# Tuning a helical minibinder against a Halomonas lysozyme inhibitor domain

A methionine sits among the target's β-strands at this site, with isoleucines nearby and polar residues around them. The target is a C-type lysozyme inhibitor domain-containing protein from Halomonas, and the binder is an 80-residue miniprotein. All structures and binding effects here are model predictions, not experimental findings.

Target sequence: MWLRTLLLLLITGWTTSAWADWRSADSHQALGDGATAQSSDSGGHTLALMCREGETTLTLSGYGAESRSDLNRPLDVLVDGIGYRLESHHSSSADIWIADAPRGLLTTLQGGKVAVVTPHQGDPARFSLQGASAPIDRVLAACRG

Starting binder: DIEDFLERFDRMDSPEERRRAAERMERAMESFSNERLMRYFEGFQGLAEGAERSGDPDRAEIFSRLSMAALALFVRNELN

Predicted complex (target, then binder):
């Protein structure tokens, strides 16, 4: 009984969940998931990075529904002058771009100051990378395995 | 429904009960359709942001975790 109470306290985490810039979570182990890290910009857009079954994935959301759906579209990520062009899948019913993210992009994000993410035919969204290193470490650690 | 979950969640007496309710919600989301998962991602994200503005970090952390779990499940389903 007391062991269960101690384990429950670990879930509240000593991670100072600074509300603003970057957050992370591990998925529950019963789900077989890895870890996620995400941030929002001032325009209501969300950039998320995750590891699931050894694959690193990037999502971008918050642009509103679009009538053209489910087309593979380029998604550009610029980090302090270093550019990545990702192949993305857009789900119009869900307002999300989903792309495979090379692990090198994740490490570049950890060392950067600002990421500018531009979906196909969408306005660029700017994300502060302040505080991103530790949340992204959790994603990379989950993907190593 | 998120509203029904919130009513039960807010009536719970202890942090342990609230955490267990969140774990049950994560398990329930495993069976949700992608449309429902996106509503839960957005719904819990808004609730987490509201909790941050209200100065309730424990509440914000739980809802942020639920939001991220919903998104992760959505991505898994989309890529499968």
């Amino acid at each position: 009984m007391w062991l269960r109470t101690l384990l429950l306290l670990l879930i509240t985490g000593w991670t100072t969940s600074a509300w603003a810039d970057w957050r992370s979570a591990d998925s529950h182990q019963a789900l077989g998931d890895g870890a996620t890290a995400q941030s929002s910009d001032s325009g209501g857009h969300t950039l998320a990075l995750m590891c699931r079954e050894g694959e690193t994935t990037l999502t971008l959301s918050g642009y509103g529904a679009e009538s053209r759906s489910d087309l593979n579209r380029p998604l550009d990520v610029l980090v302090d002058g270093i550019g990545y062009r990702l192949e993305s899948h857009h789900s119009s019913s869900a307002d999300i771009w989903i792309a495979d993210a090379p692990r090198g992009l994740l490490t570049t994000l950890q060392g950067g100051k600002v990421a500018v993410v531009t979906p196909h035919q969408g306005d660029p969204a700017r994300f502060s990378l302040q505080g991103a290193s530790a949340p992204i470490d959790r994603v990379l650690a989950a993907c190593r395995g | 429904d998120i509203e029904d979950f919130l009513e039960r969640f807010d009536r719970m007496d202890s942090p342990e009960e609230r955490r267990r309710a969140a774990e049950r919600m994560e398990r329930a989301m495993e069976s949700f359709s992608n449309e429902r998962l996106m509503r839960y991602f957005e719904g819990f994200q808004g609730l987490a942001e509201g909790a941050e503005r209200s100065g309730d970090p424990d509440r914000a952390e739980i809802f942020s975790r639920l939001s991220m779990a919903a998104l992760a499940l959505f991505v898994r389903n989309e890529l499968n």

The starting binder meets the target mainly through helices 3 and 4. Each variant is built on the best design so far, the incumbent, and compared with it.

## 1. E78D

Binder Glu78, in helix 4, hydrogen-bonds to target His89 and packs against target Ile98. With E78D in place, the binder is predicted to underperform the incumbent. Aspartate keeps the Ile98 contact but loses the hydrogen bond. The charge is unchanged, so the shorter reach is the likely problem, and Glu78 stays.

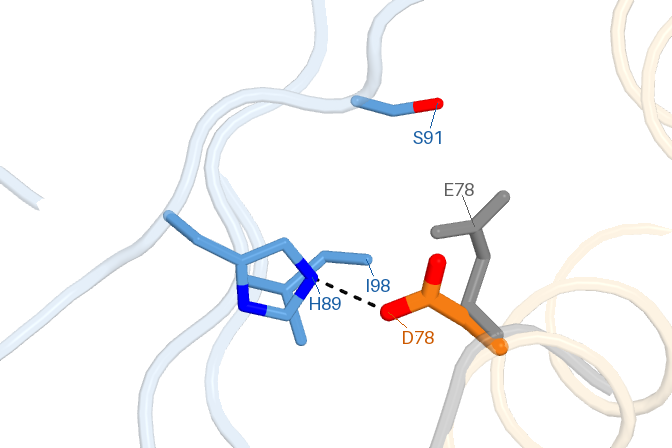
E78D beside target His89, Ser91 and Ile98, with the old side chain in gray, the new one in orange and target residues in blue. These views use one predicted model apiece and draw its polar contacts as dashes; the text counts only contacts that most of the models share.

## 2. V75H

Binder Val75, in helix 4, rests on target Met50 and Ile98. Per the model, binding after V75H moves sharply downward. No reliable pose emerges, but a larger, polar ring plausibly fits badly on this hydrophobic patch. Valine is retained.

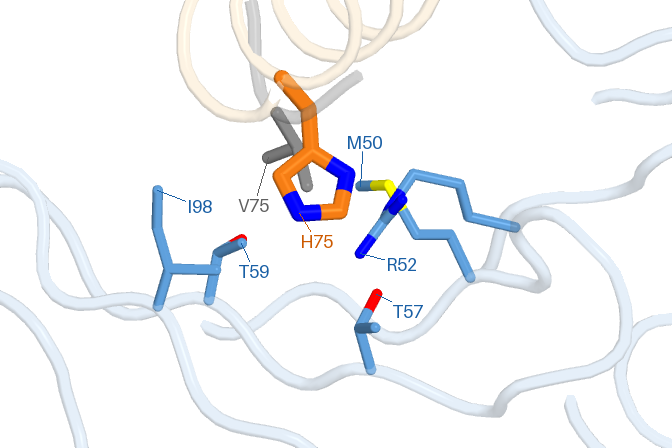
V75H near target Met50, Arg52 and Ile98.

## 3. A69V

Binder Ala69, in helix 4, makes no consistent contact with the target. Relative to the incumbent, A69V is predicted to bind better, and it becomes the new incumbent. Valine only grazes target Leu31. A little extra hydrophobic surface may help, though so faint a contact hardly explains the gain.

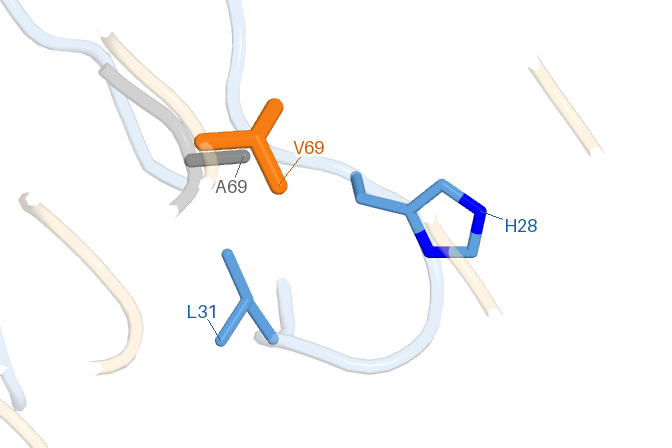
A69V near target His28 and Leu31.

## 4. F41W

Binder Phe41, in helix 3, packs against target Thr46. In the F41W variant, modelled binding is weaker than in the incumbent. Tryptophan leaves Thr46 and lies against target Ser61 and Ile96. Its double ring may be too bulky to settle comfortably here, and the mutation is dropped.

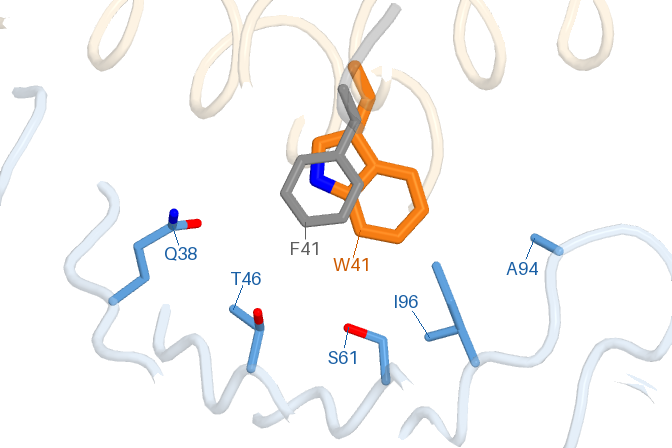
F41W among target Thr46, Ser61 and Ile96.

## 5. E30R

Binder Glu30, in helix 2, touches Ala30 in a target loop. Predicted binding is enhanced by E30R, which is carried forward. Arginine keeps that contact and adds a hydrogen bond to the Ala30 backbone. This may account for the gain, since arginine can donate to a backbone carbonyl and glutamate cannot. Elsewhere, binder Arg76 meets target Arg52, while binder Leu79 leaves target Ile98.

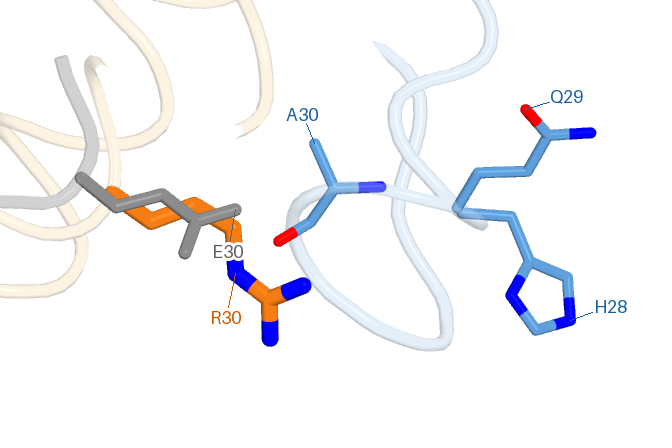
E30R beside target His28, Gln29 and Ala30.

## 6. E26D/E78A

Binder Glu26, in helix 2, skims target Ala30. Binder Glu78 now hydrogen-bonds to target Ser91 and packs against both it and Ile98. If E26D/E78A is tested, it is expected to come out far behind the incumbent. The model cannot place this variant with confidence, and it is discarded. Removing the well-connected Glu78 side chain is a plausible cause, but the two mutations cannot be separated here.

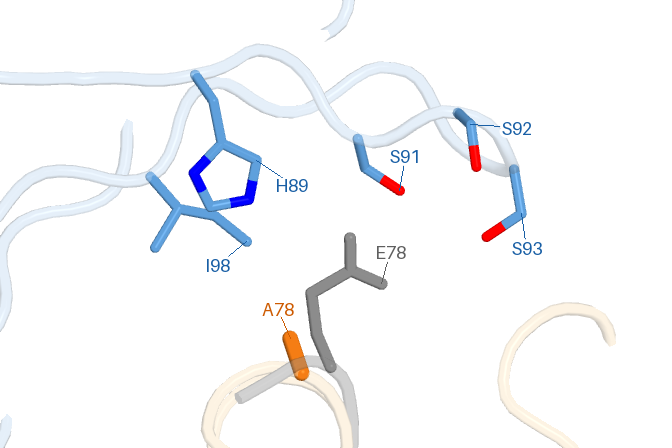
E78A near target His89, Ser91 and Ile98, with the variant laid onto the incumbent's pose.

## 7. M68Y

Binder Met68, in helix 4, lies across target Arg23, Ser24, Ala25, Thr36 and Gln38. With M68Y in place, the binder is predicted to fall far short of the incumbent. Tyrosine keeps Ala25 and Thr36 but turns toward target Asp26, Ser27, Leu31 and Gly34, and hydrogen-bonds to the backbone of target Ala35.

Binder Val75 and Leu79 regain target Ile98, while binder Phe41 and Arg76 lose their partners. A rigid ring apparently cannot lie where flexible methionine does, and new contacts do not make up for it. Met68 stays.

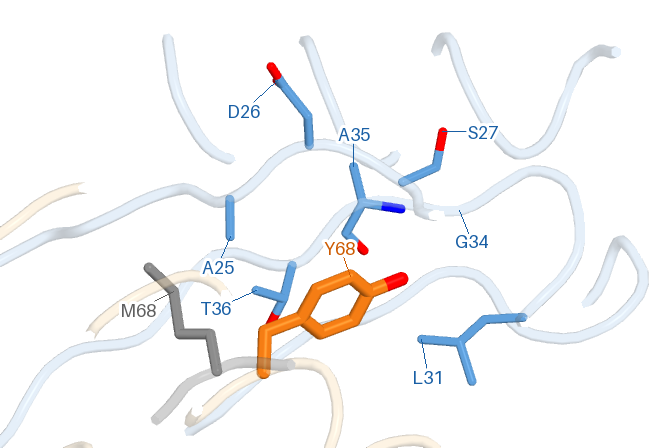
M68Y among target Ala25, Asp26, Ser27, Leu31, Ala35 and Thr36.

## 8. E52R

Binder Glu52, in helix 3, forms a salt bridge with target Arg23. Per the model, binding after E52R moves neither clearly up nor down. The new arginine packs against Arg23 despite their like charges. The salt bridge therefore seems to contribute little, perhaps because water screens it. The incumbent keeps Glu52.

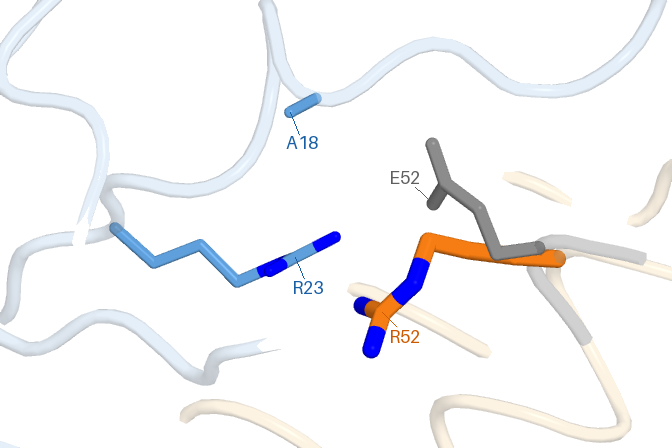
E52R near target Ala18 and Arg23.

## 9. L71F

Binder Leu71, in helix 4, sits against target Met50. Relative to the incumbent, L71F is predicted to bind much worse, and no dependable pose is found. Both side chains are hydrophobic, so size and shape are the likelier difficulty. Leucine remains.

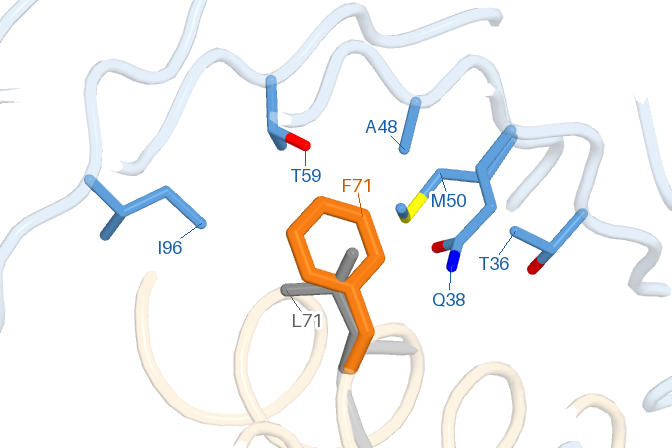
L71F near target Ala48, Met50 and Ile96, with the variant laid onto the incumbent's pose.

## 10. E78D

This mutation is now made on the incumbent carrying A69V/E30R, where binder Glu78 engages target Ser91 and Ile98. In the E78D variant, modelled binding is much weaker than in the incumbent. Aspartate still touches Ile98 and hydrogen-bonds to target His89, but it loses Ser91. In both backgrounds the shorter acid gives up the hydrogen bond that glutamate made, which suggests that reach matters. Glu78 is kept.

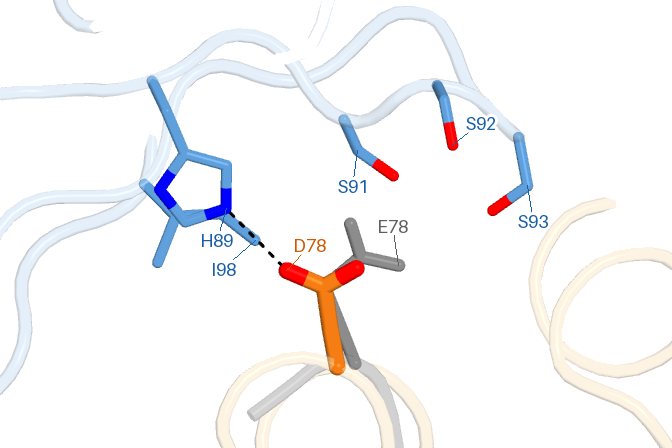
E78D beside target His89, Ser91 and Ile98.

## 11. M68F/N80W

Binder Met68 spans target Arg23 to Ala25, Thr36 and Gln38, while the binder's terminal Asn80 brushes target Arg52. Predicted binding is greatly diminished by M68F/N80W, which yields no trustworthy pose and is set aside. The result fits the earlier difficulty with a ring at position 68, although the tryptophan could also contribute.

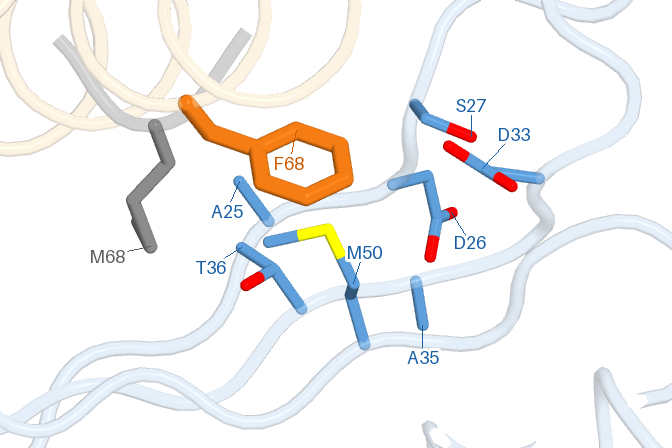
M68F near target Ala25, Asp26, Thr36 and Met50.

## 12. M38F/Q45L

In helix 3, binder Met38 touches target Ala94, and binder Gln45 hydrogen-bonds to target Thr46. If M38F/Q45L is tested, it is expected to come out ahead of the incumbent, so both mutations are adopted. Phenylalanine spreads over target Ala94, Asp95 and Ile96, and leucine packs against Thr46 in place of the hydrogen bond. Binder Phe74 loses touch with target Ser91. Broader nonpolar packing probably explains the gain, but neither mutation can be credited alone.

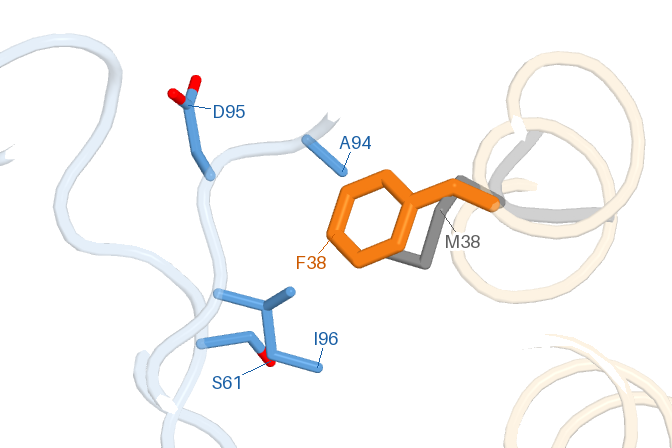
M38F beside target Ala94, Asp95 and Ile96.

## 13. R76K

Binder Arg76, in helix 4, lies against target Arg52. With R76K in place, the binder is predicted to roughly match the incumbent. Lysine makes the same contact, suggesting that either long basic side chain will serve. The incumbent is unchanged.

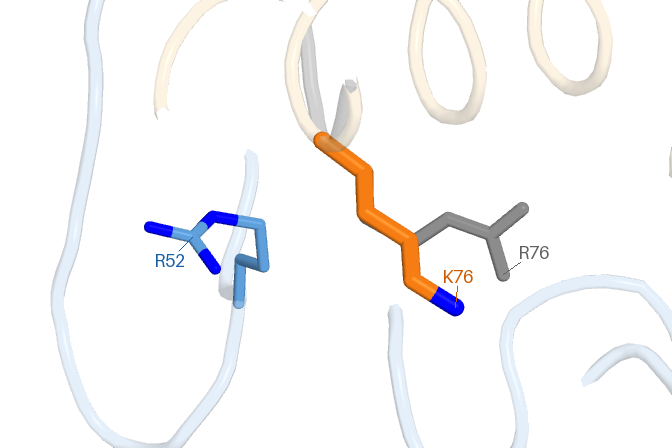
R76K beside target Arg52.

## 14. F41Y/R76K

Binder Phe41 packs against target Thr46, and binder Arg76 against target Arg52. Per the model, binding after F41Y/R76K holds about steady. Tyrosine trades Thr46 for packing and a hydrogen bond with target Ser61, lysine keeps Arg52, and binder Ser67 gains a hydrogen bond to target Gln38.

Because R76K alone changes little, tyrosine also appears neutral. It leaves Thr46 just as tryptophan does, so bulk is the better explanation for the F41W result. Neither mutation is carried forward.

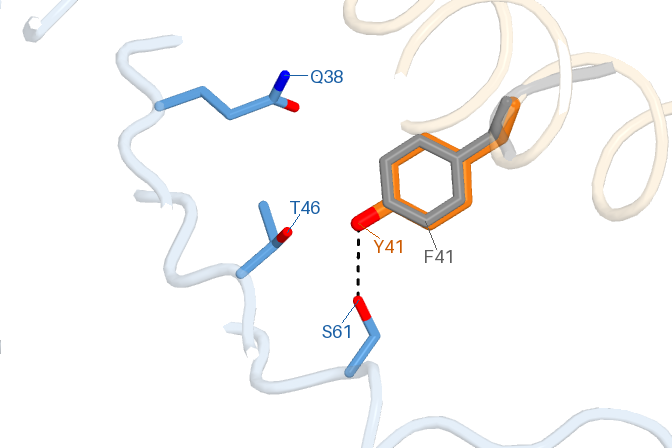
F41Y among target Gln38, Thr46 and Ser61.

## 15. M25Q

Binder Met25, in helix 2, has no regular partner on the target. Relative to the incumbent, M25Q is predicted to bind about the same. Glutamine finds no partner either, as expected of a position outside the interface, and Met25 stays.

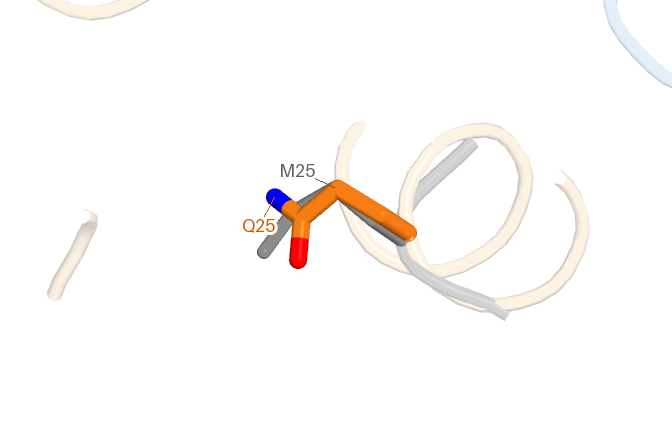
M25Q, with no target residue close enough to draw.

## 16. A60Y/V69F

In helix 4, binder Ala60 grazes target Arg23, and binder Val69 now grazes target Ala30. In the A60Y/V69F variant, modelled binding is weaker than in the incumbent. Tyrosine packs against and hydrogen-bonds to Arg23, and phenylalanine reaches target Ser27.

However, binder Arg30 and Arg65 lose hydrogen bonds to the backbones of target Gln29 and Asp26, respectively, and binder Glu52 loses its salt bridge. One or both rings may nudge the binder out of position. The pair is discarded.

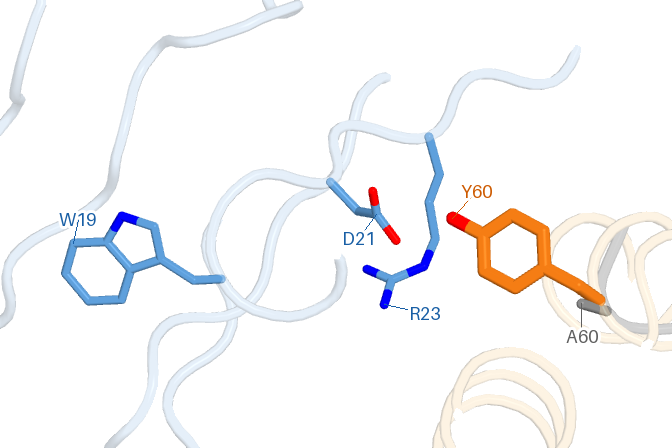
A60Y near target Trp19, Asp21 and Arg23.

## 17. F38L

Binder Phe38 covers target Ala94, Asp95 and Ile96. Predicted binding is diminished by F38L. Leucine reaches only Ala94, much as methionine did just before its replacement, which suggests that the ring's breadth is useful.

Among other shifts, binder Arg30 loses its hydrogen bond to target Gln29, binder Arg76 leaves target Arg52, and binder Glu52 approaches the like charge of target Asp21. Phe38 is retained.

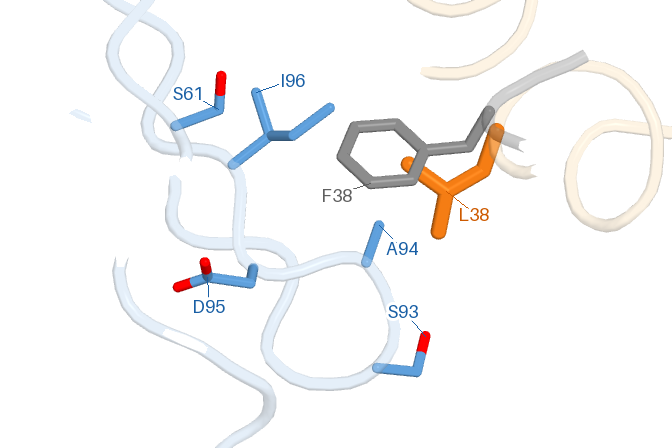
F38L beside target Ala94, Asp95 and Ile96.

## 18. E61M

Binder Glu61, in helix 4, makes no lasting contact with the target. If E61M is tested, it is expected to come out about level with the incumbent. Methionine merely brushes target Arg23, apparently too lightly to matter, and is not adopted.

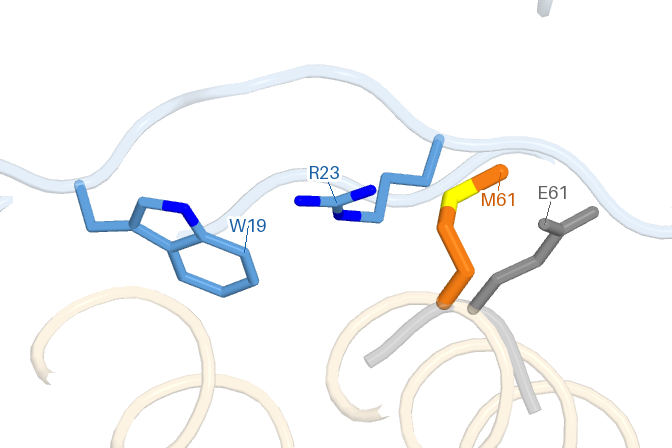
E61M near target Trp19 and Arg23.

## The resulting design

The best design is variant 12, carrying E30R/M38F/Q45L/A69V. It is predicted to bind far better than the starting binder, and its interface is modelled with confidence.

Final binder: DIEDFLERFDRMDSPEERRRAAERMERAMRSFSNERLFRYFEGFLGLAEGAERSGDPDRAEIFSRLSMVALALFVRNELN

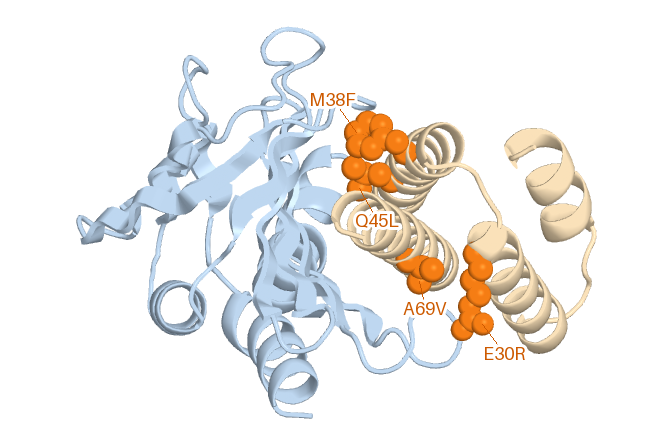
The whole final complex, with the target in pale blue, the binder in pale orange and side chains that differ from the start as orange spheres.

## What this target wants

The predictions favor leaving the core of binder helix 4 intact. That means flexible Met68 across the target strands at Arg23 and Thr36, aliphatic Leu71 and Val75 on target Met50, and Glu78 long enough to reach target Ser91 while packing against Ile98. Rings at 68, 71 or 75, and shorter side chains at 78, appear only in variants predicted to bind worse.

Around that core, the predictions favor arginine at binder position 30 for the backbone of target Gln29 and Ala30, and valine at 69. They also favor phenylalanine at 38 over target Ala94 to Ile96, together with leucine at 45 on target Thr46. Binder position 41 accepts phenylalanine or tyrosine, but tryptophan is best avoided, as are paired rings at 60 and 69. The mutations tried at binder positions 25, 52, 61 and 76 make little predicted difference, and an added hydrogen bond is no guarantee of improvement when it comes with a bulkier side chain.